# Editing a nanobody against a Ferrimonas lipolytica protein

The target, a helix-hairpin-helix domain-containing protein or one domain of it: MSADKGTTTAAVKAPVSATSKAQSSKNRVNINSASATQLANGLTGIGAKKAQAIVEFRSTHGKFKNINELSKVKGIGAELIAKNIERIAL

The starting nanobody binder, numbered sequentially: QVQLQESGGGLVQPGGSLRLSCAASGSIGEIAFVGWYRQAPGKQREPVAISDSDGRTHYAEPVKGRFTISRDNAQNKVYLQMNSLKPEDTAVYYCWLLDRGSNGPSWGQGTQVTVSS

Backbone model:
């Protein structure tokens, strides 16, 4: 028997997605690798200025270690993170 | 790792109040954000309220002044006090949390709130 014999959902192969309800990684934007254009297109309420701020932040401070660090970017607060919580990947 | 269970939903008259609870259990790290989303029939989920890592609260425009998020760290619970309820508040309400070390949120199962005469 495999280590995941107690599988709770069909999405068990991706550990994060195994507990997700309807979350799909297909719609997520990687904040450590996406271009400013990809960030602006993929995240709600984040336009060109905020997308560039994300890119500049990770360029200056290093890659984001968790989603919480996104709140350190100027113009991005808890409300924007909450709107996009299902769309953010690292 | 973290399990969330909502309760406190139900049927309520317009103008009424409900208090939703969200019990967190399992391996709970340092919490960065906790919040509530809702999904009305035929609509996408939308954020309702969030409590950030600094303890500041934020609310979606339609609920400002009517809803209040709070925490009880001793009991590992998050609450949503909903006052002056309107039919448009009818939705399934989900709690979620993000701990500092995780790459994504943990979600609850949802609790139905129905506002109807």
């Amino acid at each position: 028997m495999s280590a995941d014999k107690g599988t709770t959902t069909a999405a068990v192969k991706a550990p994060v997605s195994a507990t997700s309800k309807a979350q799909s990684s297909k719609n997520r934007v990687n904040i450590n690798s996406a271009s400013a254009t990809q960030l602006a297109n993929g995240l709600t309420g984040i336009g060109a200025k905020k997308a560039q701020a994300i890119v500049e932040f990770r360029s200056t401070h290093g890659k984001f270690k968790n989603i919480n660090e996104l709140s350190k970017v100027k113009g991005i607060g808890a409300e924007l993170i909450a709107k996009n919580i299902e769309r953010i990947a690292l | 790792q973290v399990q969330l269970q909502e309760s406190g939903g139900g049927l309520v008259q317009p103008g009424g109040s409900l208090r939703l609870s969200c019990a967190a259990s399992g391996s709970i790290g340092e919490i960065a954000f906790v919040g509530w989303y809702r999904q009305a029939p035929g609509k996408q989920r939308e954020p309702v309220a969030i409590s950030d890592s600094d303890g500041r609260t934020h609310y979606a425009e339609p609920v400002k002044g009517r809803f209040t998020i709070s925490r009880d760290n001793a009991q590992n619970k998050v609450y949503l006090q909903m006052n002056s309820l309107k039919p448009e508040d009818t939705a399934v309400y989900y709690c979620w949390l993000l701990d500092r070390g995780s790459n994504g949120p943990s979600w609850g199962q949802g609790t139905q709130v129905t506002v109807s005469s």

All structures and binding outcomes here are computed predictions, not measurements.

## Variant 1

Q: Relative to the reference (the best design so far), should tyrosine 59 to glutamate and leucine 98 to isoleucine raise or lower predicted binding?

A: Neither, most likely, so the starting design remains the reference. Binder position 59 has no steady contact either way. Ile98 keeps leucine's packing against target Ile67 and adds Ile85, without evident benefit.

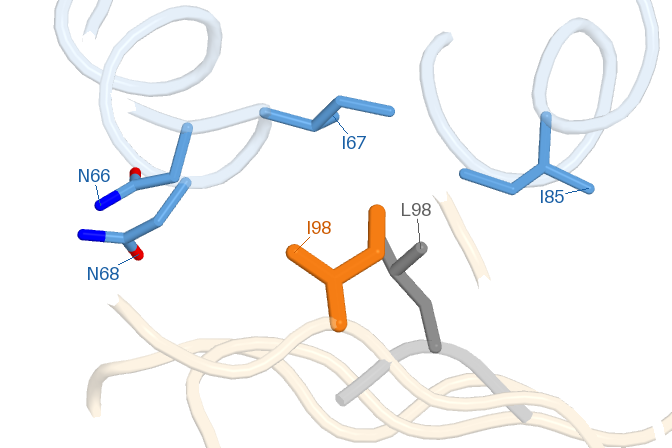
Leucine 98 to isoleucine near target Ile67 and Ile85, with the old side chain gray, the new orange and target residues blue. Only one of the repeated predictions is pictured each time, with dashes for its possible hydrogen bonds; the text follows the consensus of the predictions, so the two can differ.

## Variant 2

Q: Do serine 102 to leucine, asparagine 103 to phenylalanine and proline 105 to glutamate at least match the reference?

A: No, predicted binding falls short. In the reference, binder Asn103 rests on target Leu90 and Pro105 on Ile85. The variant cannot be placed reliably, but glutamate plausibly suits that hydrophobic spot poorly.

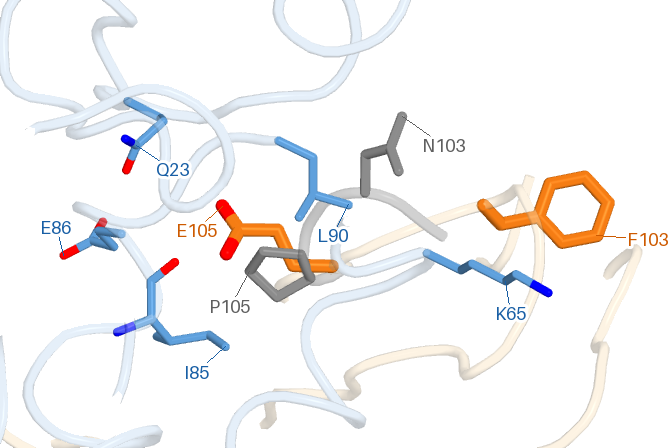
Asparagine 103 to phenylalanine and proline 105 to glutamate, overlaid on the earlier pose near target Ile85 and Leu90.

## Variant 3

Q: Are isoleucine 50 to aspartate, serine 53 to threonine and arginine 100 to lysine predicted to improve binding?

A: No, they are predicted to worsen it, and the pose is uncertain. Binder Ile50 covers target Ala78 and Ala82, where burying a charge could be costly.

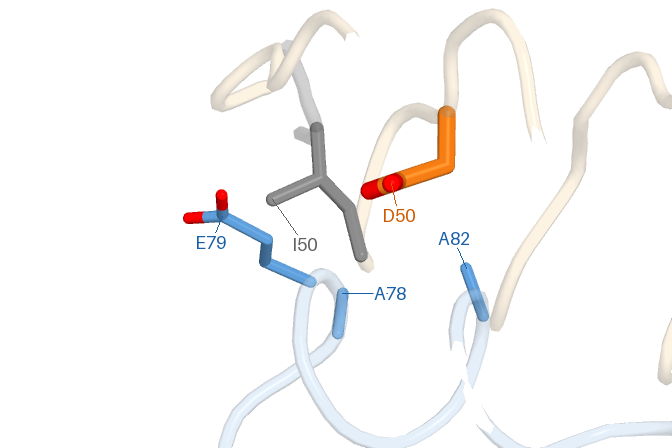
Isoleucine 50 to aspartate near target Ala78, Glu79 and Ala82.

## Variant 4

Q: Do phenylalanine 33 to tyrosine and serine 53 to alanine make a stronger predicted binder?

A: No, a roughly equivalent one, so the reference stays. Binder Phe33 lies against target Asn68, Ala78 and Ile81. Tyrosine retains the ring, but no dependable pose shows its contacts.

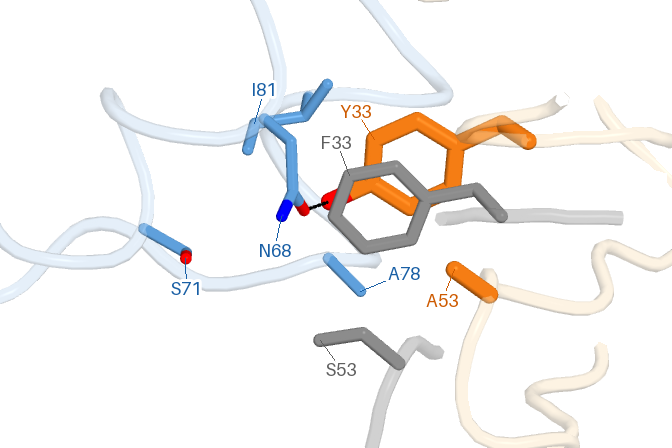
Phenylalanine 33 to tyrosine and serine 53 to alanine near target Asn68, Ala78 and Ile81.

## Variant 5

Q: With alanine 32 to arginine and proline 105 to alanine, is the variant predicted to out-bind the reference?

A: No, it is expected to fall short. Its placement is unclear, but arginine may crowd target Asn68, which binder Ala32 touches, and Ala105 offers target Ile85 less surface.

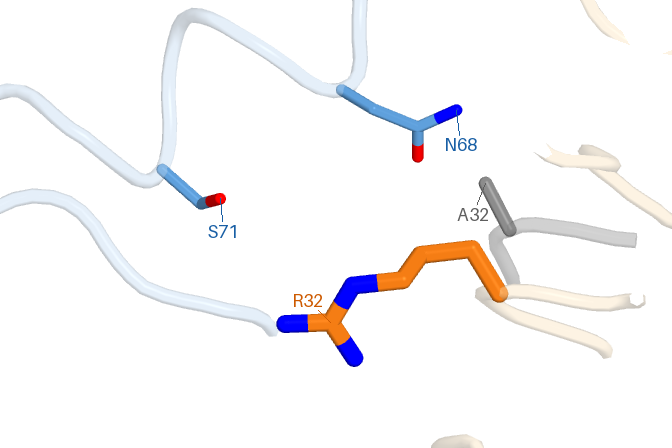
Alanine 32 to arginine near target Asn68 and Ser71.

## Variant 6

Q: Which way does predicted binding move with alanine 32 to serine and arginine 100 to asparagine?

A: It stays about flat, and neither edit is kept. Serine is still small, and binder Arg100 hydrogen-bonds to target Asn66 through its backbone, which asparagine shares. The new contacts are unresolved.

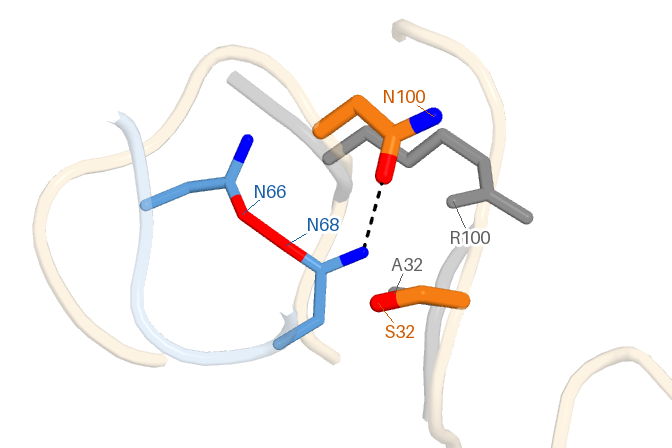
Alanine 32 to serine and arginine 100 to asparagine near target Asn66 and Asn68.

## Variant 7

Q: Should phenylalanine 33 to tyrosine, serine 102 to glycine and glycine 104 to arginine raise or lower predicted binding?

A: Raise it greatly, making this the reference. Binder Tyr33 keeps the ring's packing and adds a hydrogen bond to target Asn68. Where serine only grazed the target, Gly102 bonds backbone to backbone with its Ile67.

These gains may outweigh binder Arg100's lost bond and Arg104's proximity to the like-charged target Arg28. Tyr33 brought no gain in variant 4, so it cannot take sole credit.

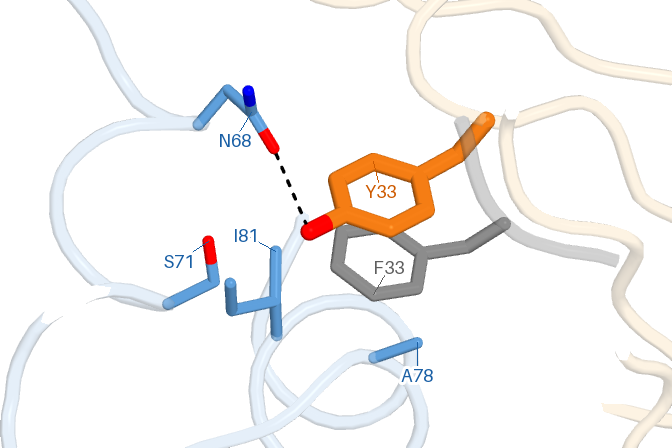
Phenylalanine 33 to tyrosine near target Asn68, Ala78 and Ile81.

## Variant 8

Q: Do aspartate 99 to tyrosine and asparagine 103 to threonine clear the bar the reference sets?

A: Yes, they are predicted to surpass it, and both carry forward. Binder Thr103 meets target Leu90 as asparagine did, and position 99 still has no steady partner, so contacts leave the gain unexplained.

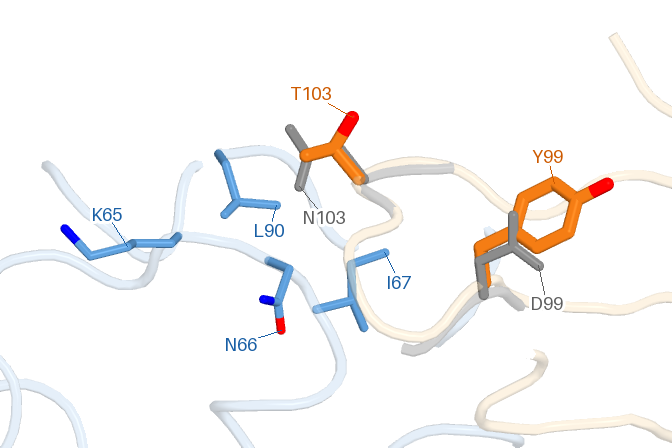
Aspartate 99 to tyrosine and asparagine 103 to threonine near target Ile67 and Leu90.

## Variant 9

Q: Are arginine 100 to lysine and glycine 102 to serine predicted to give the better binder?

A: No, a worse one. Binder position 100 loses only a faint touch on target Asn66, and Ser102 retains the backbone bond to Ile67. Perhaps the loop adopts this shape more easily with glycine.

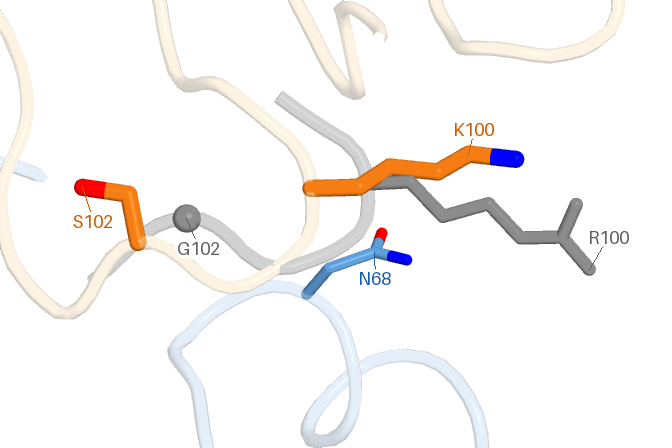
Arginine 100 to lysine and glycine 102 to serine, with target Asn68.

## Variant 10

Q: Is predicted binding stronger with alanine 32 to leucine, tyrosine 33 to leucine and aspartate 52 to isoleucine?

A: No, weaker. Binder Leu32 reaches target Asn66 and Ile52 packs on Ala78, but Leu33 loses tyrosine's bond to Asn68 and its hold on Ala78 and Ile81. The binder shifts, and despite new bonds from its Ser53, loses those from Tyr37 to target Lys83 and Gly102 to target Ile67.

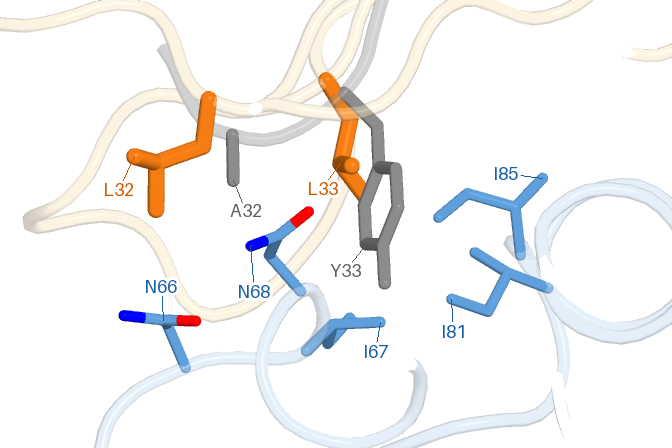
Alanine 32 and tyrosine 33 to leucine near target Asn68 and Ile81, with the old binder overlaid on the new pose.

## Variant 11

Q: Can serine 53 to proline, threonine 103 to glutamate and proline 105 to glycine beat the reference?

A: No, predicted binding falls far short, with no trustworthy pose. Likely liabilities are a charge beside target Leu90 and no side chain left at binder position 105 to cover target Ile85.

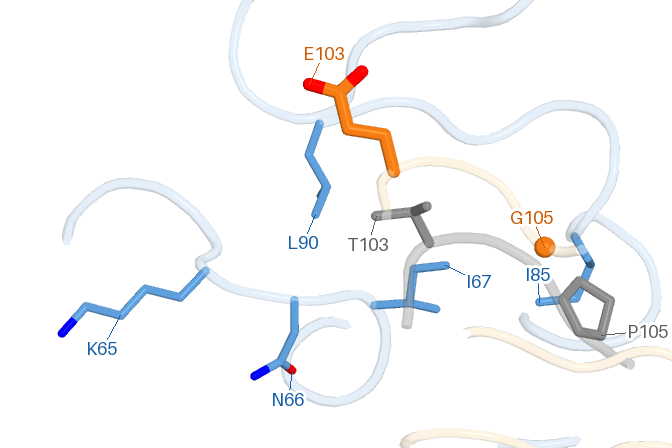
Threonine 103 to glutamate and proline 105 to glycine near target Ile85 and Leu90.

## Variant 12

Q: Where does predicted binding go with serine 53 to alanine and proline 105 to leucine?

A: Downward. Binder Leu105 keeps target Ile85 and adds Glu86, but the pose moves. Binder Ala32 and Tyr33 stop packing on target Asn68, and Tyr37 trades its bond to target Ala82 for one to Glu86. Proline's shape may matter beyond its hydrophobicity.

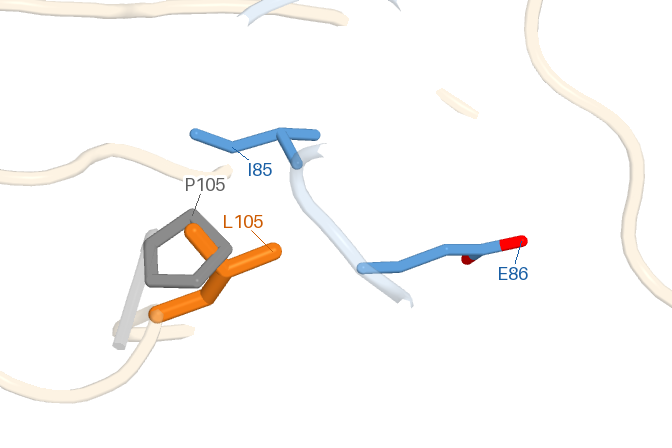
Proline 105 to leucine near target Ile85 and Glu86.

## Variant 13

Q: Would serine 53 to tyrosine, glycine 102 to aspartate and threonine 103 to serine raise or lower predicted binding?

A: Lower it, most likely. Binder Tyr53 finds no steady partner, Asp102 and Ser103 preserve the contacts with target Ile67 and Leu90, and Arg100 regains its bond to target Asn66. Contacts do not explain the decline.

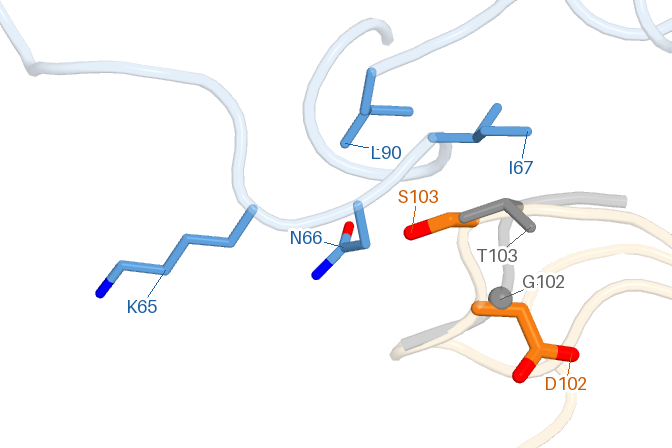
Glycine 102 to aspartate and threonine 103 to serine near target Ile67 and Leu90.

## Variant 14

Q: Do serine 53 to alanine, leucine 98 to proline and glycine 102 to serine hold the reference's level?

A: No, the prediction is far worse and the pose undetermined. Binder Leu98 and Gly102 both engage target Ile67. Proline, shorter than leucine and lacking a backbone NH, may distort their loop, CDR3.

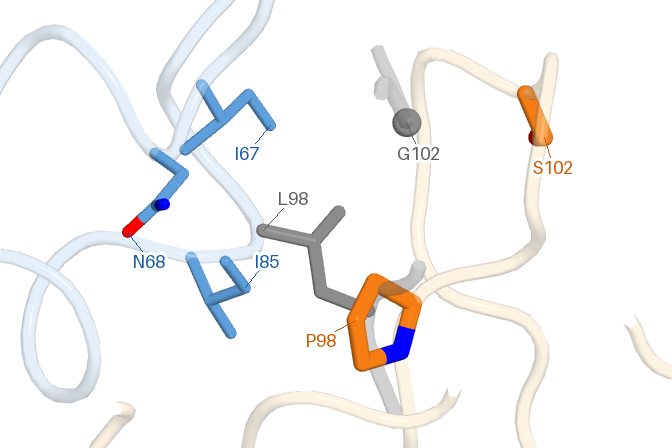
Leucine 98 to proline and glycine 102 to serine, overlaid on the earlier pose near target Ile67.

## Variant 15

Q: Is the variant with tyrosine 59 to tryptophan, glycine 102 to serine and threonine 103 to arginine predicted to bind better?

A: No, much worse. Binder Trp59 loses a slight touch on target Glu79, yet Ser102 keeps the backbone bond and Arg103 adds one to target Leu90's backbone. The contacts hardly account for this, though charge near target Lys65 may contribute.

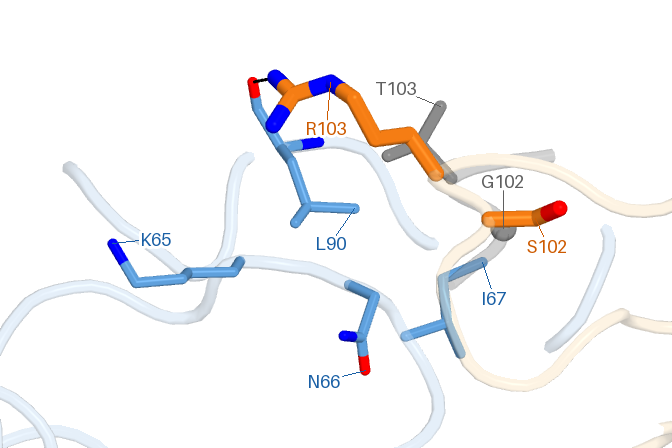
Glycine 102 to serine and threonine 103 to arginine near target Lys65, Ile67 and Leu90.

## Variant 16

Q: Do tyrosine 59 to phenylalanine and arginine 100 to lysine strengthen predicted binding?

A: Yes, and this becomes the reference. Binder Phe59 still just brushes target Glu79, while Lys100's backbone bonds to target Asn66, which arginine only grazed. Lysine made no such bond in variant 9, so context appears to matter.

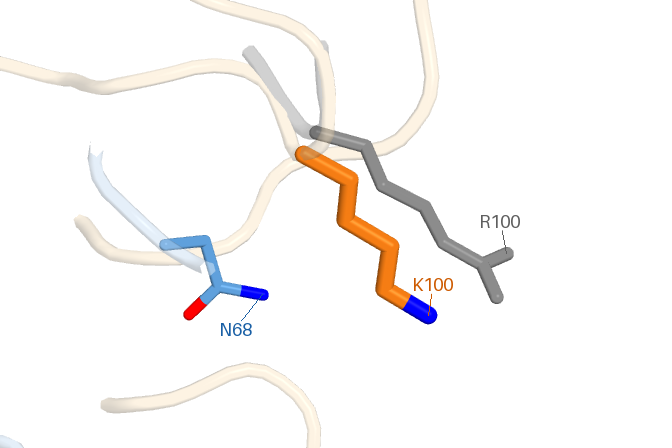
Arginine 100 to lysine, with target Asn68.

## Variant 17

Q: Can lysine 100 to asparagine and proline 105 to lysine outdo the reference?

A: No, they are predicted to fall far short, and no clear pose emerges. Binder Asn100 was tolerated in variant 6, so suspicion falls on placing a charge against target Ile85.

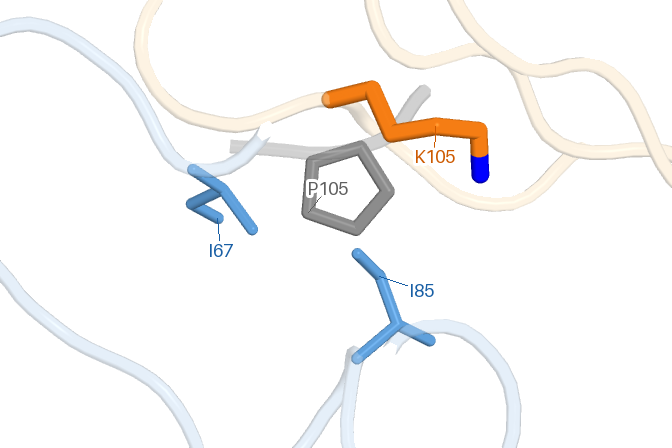
Proline 105 to lysine near target Ile67 and Ile85.

## Variant 18

Q: How does predicted binding move with leucine 98 to isoleucine, threonine 103 to lysine and arginine 104 to lysine?

A: Sharply downward. Binder Ile98 again adds target Ile85, and Lys104 only skims target Arg28 and Ile67. Binder Lys103 gives up firm packing on target Leu90 and approaches the positive Lys65, a plausible cause.

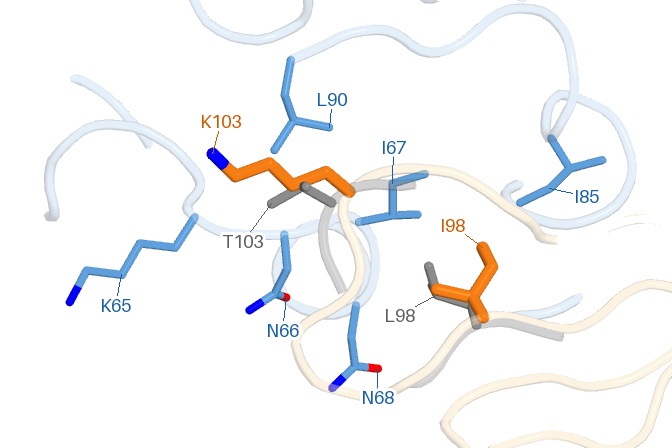
Leucine 98 to isoleucine and threonine 103 to lysine near target Lys65, Ile67, Ile85 and Leu90.

## Variant 19

Q: Should isoleucine 28 to leucine, glycine 29 to serine and glycine 101 to alanine raise or lower predicted binding?

A: Raise it, so all three are kept. Binder positions 28 and 29 still lack steady contacts, and Ala101 grazes target Asn66 as glycine did. Contacts offer no explanation, though replacing glycines may stiffen the loops.

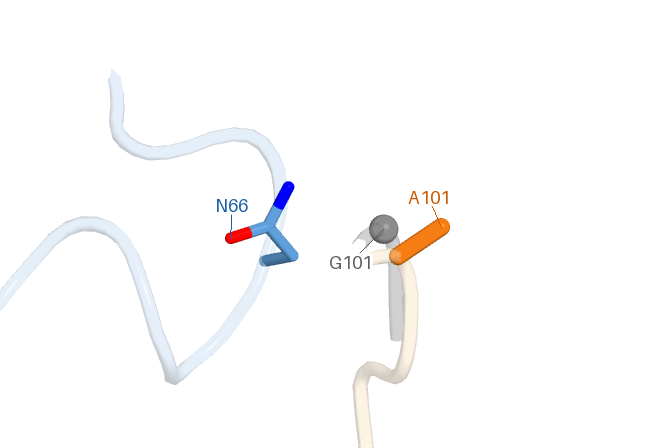
Glycine 101 to alanine near target Asn66.

## What the target wants

The best design combines variants 7, 8, 16 and 19, and is predicted to bind far better than the start: QVQLQESGGGLVQPGGSLRLSCAASGSLSEIAYVGWYRQAPGKQREPVAISDSDGRTHFAEPVKGRFTISRDNAQNKVYLQMNSLKPEDTAVYYCWLLYKAGTRPSWGQGTQVTVSS

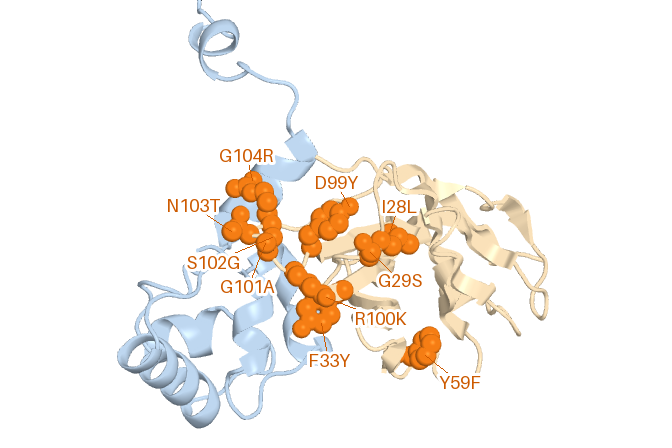
The final complex, with the target pale blue, the binder pale orange and changed side chains as orange spheres.

The predictions favor nonpolar cover for target Ile67, Ala78, Ala82 and Ile85, supplied by binder Ile50, Trp96, Leu98, Pro105 and Trp107. Binder Tyr37 bonds to the backbone of target Ala82 and Lys83, and Arg45 forms a salt bridge with target Glu86. These two, like Trp96 and Trp107, were never edited.

Target Asn68 appears to suit a small residue at binder position 32 and a hydrogen-bonding aromatic at 33. In CDR3, the predictions favor glycine at 102 along target Ile67, compact, uncharged threonine at 103 against Leu90, and proline at 105 against Ile85.

They disfavor charge at binder positions 50, 103 and 105, proline at 98, and any replacement tried for Gly102 or Pro105. Because edits always came in groups, each preference is an inference.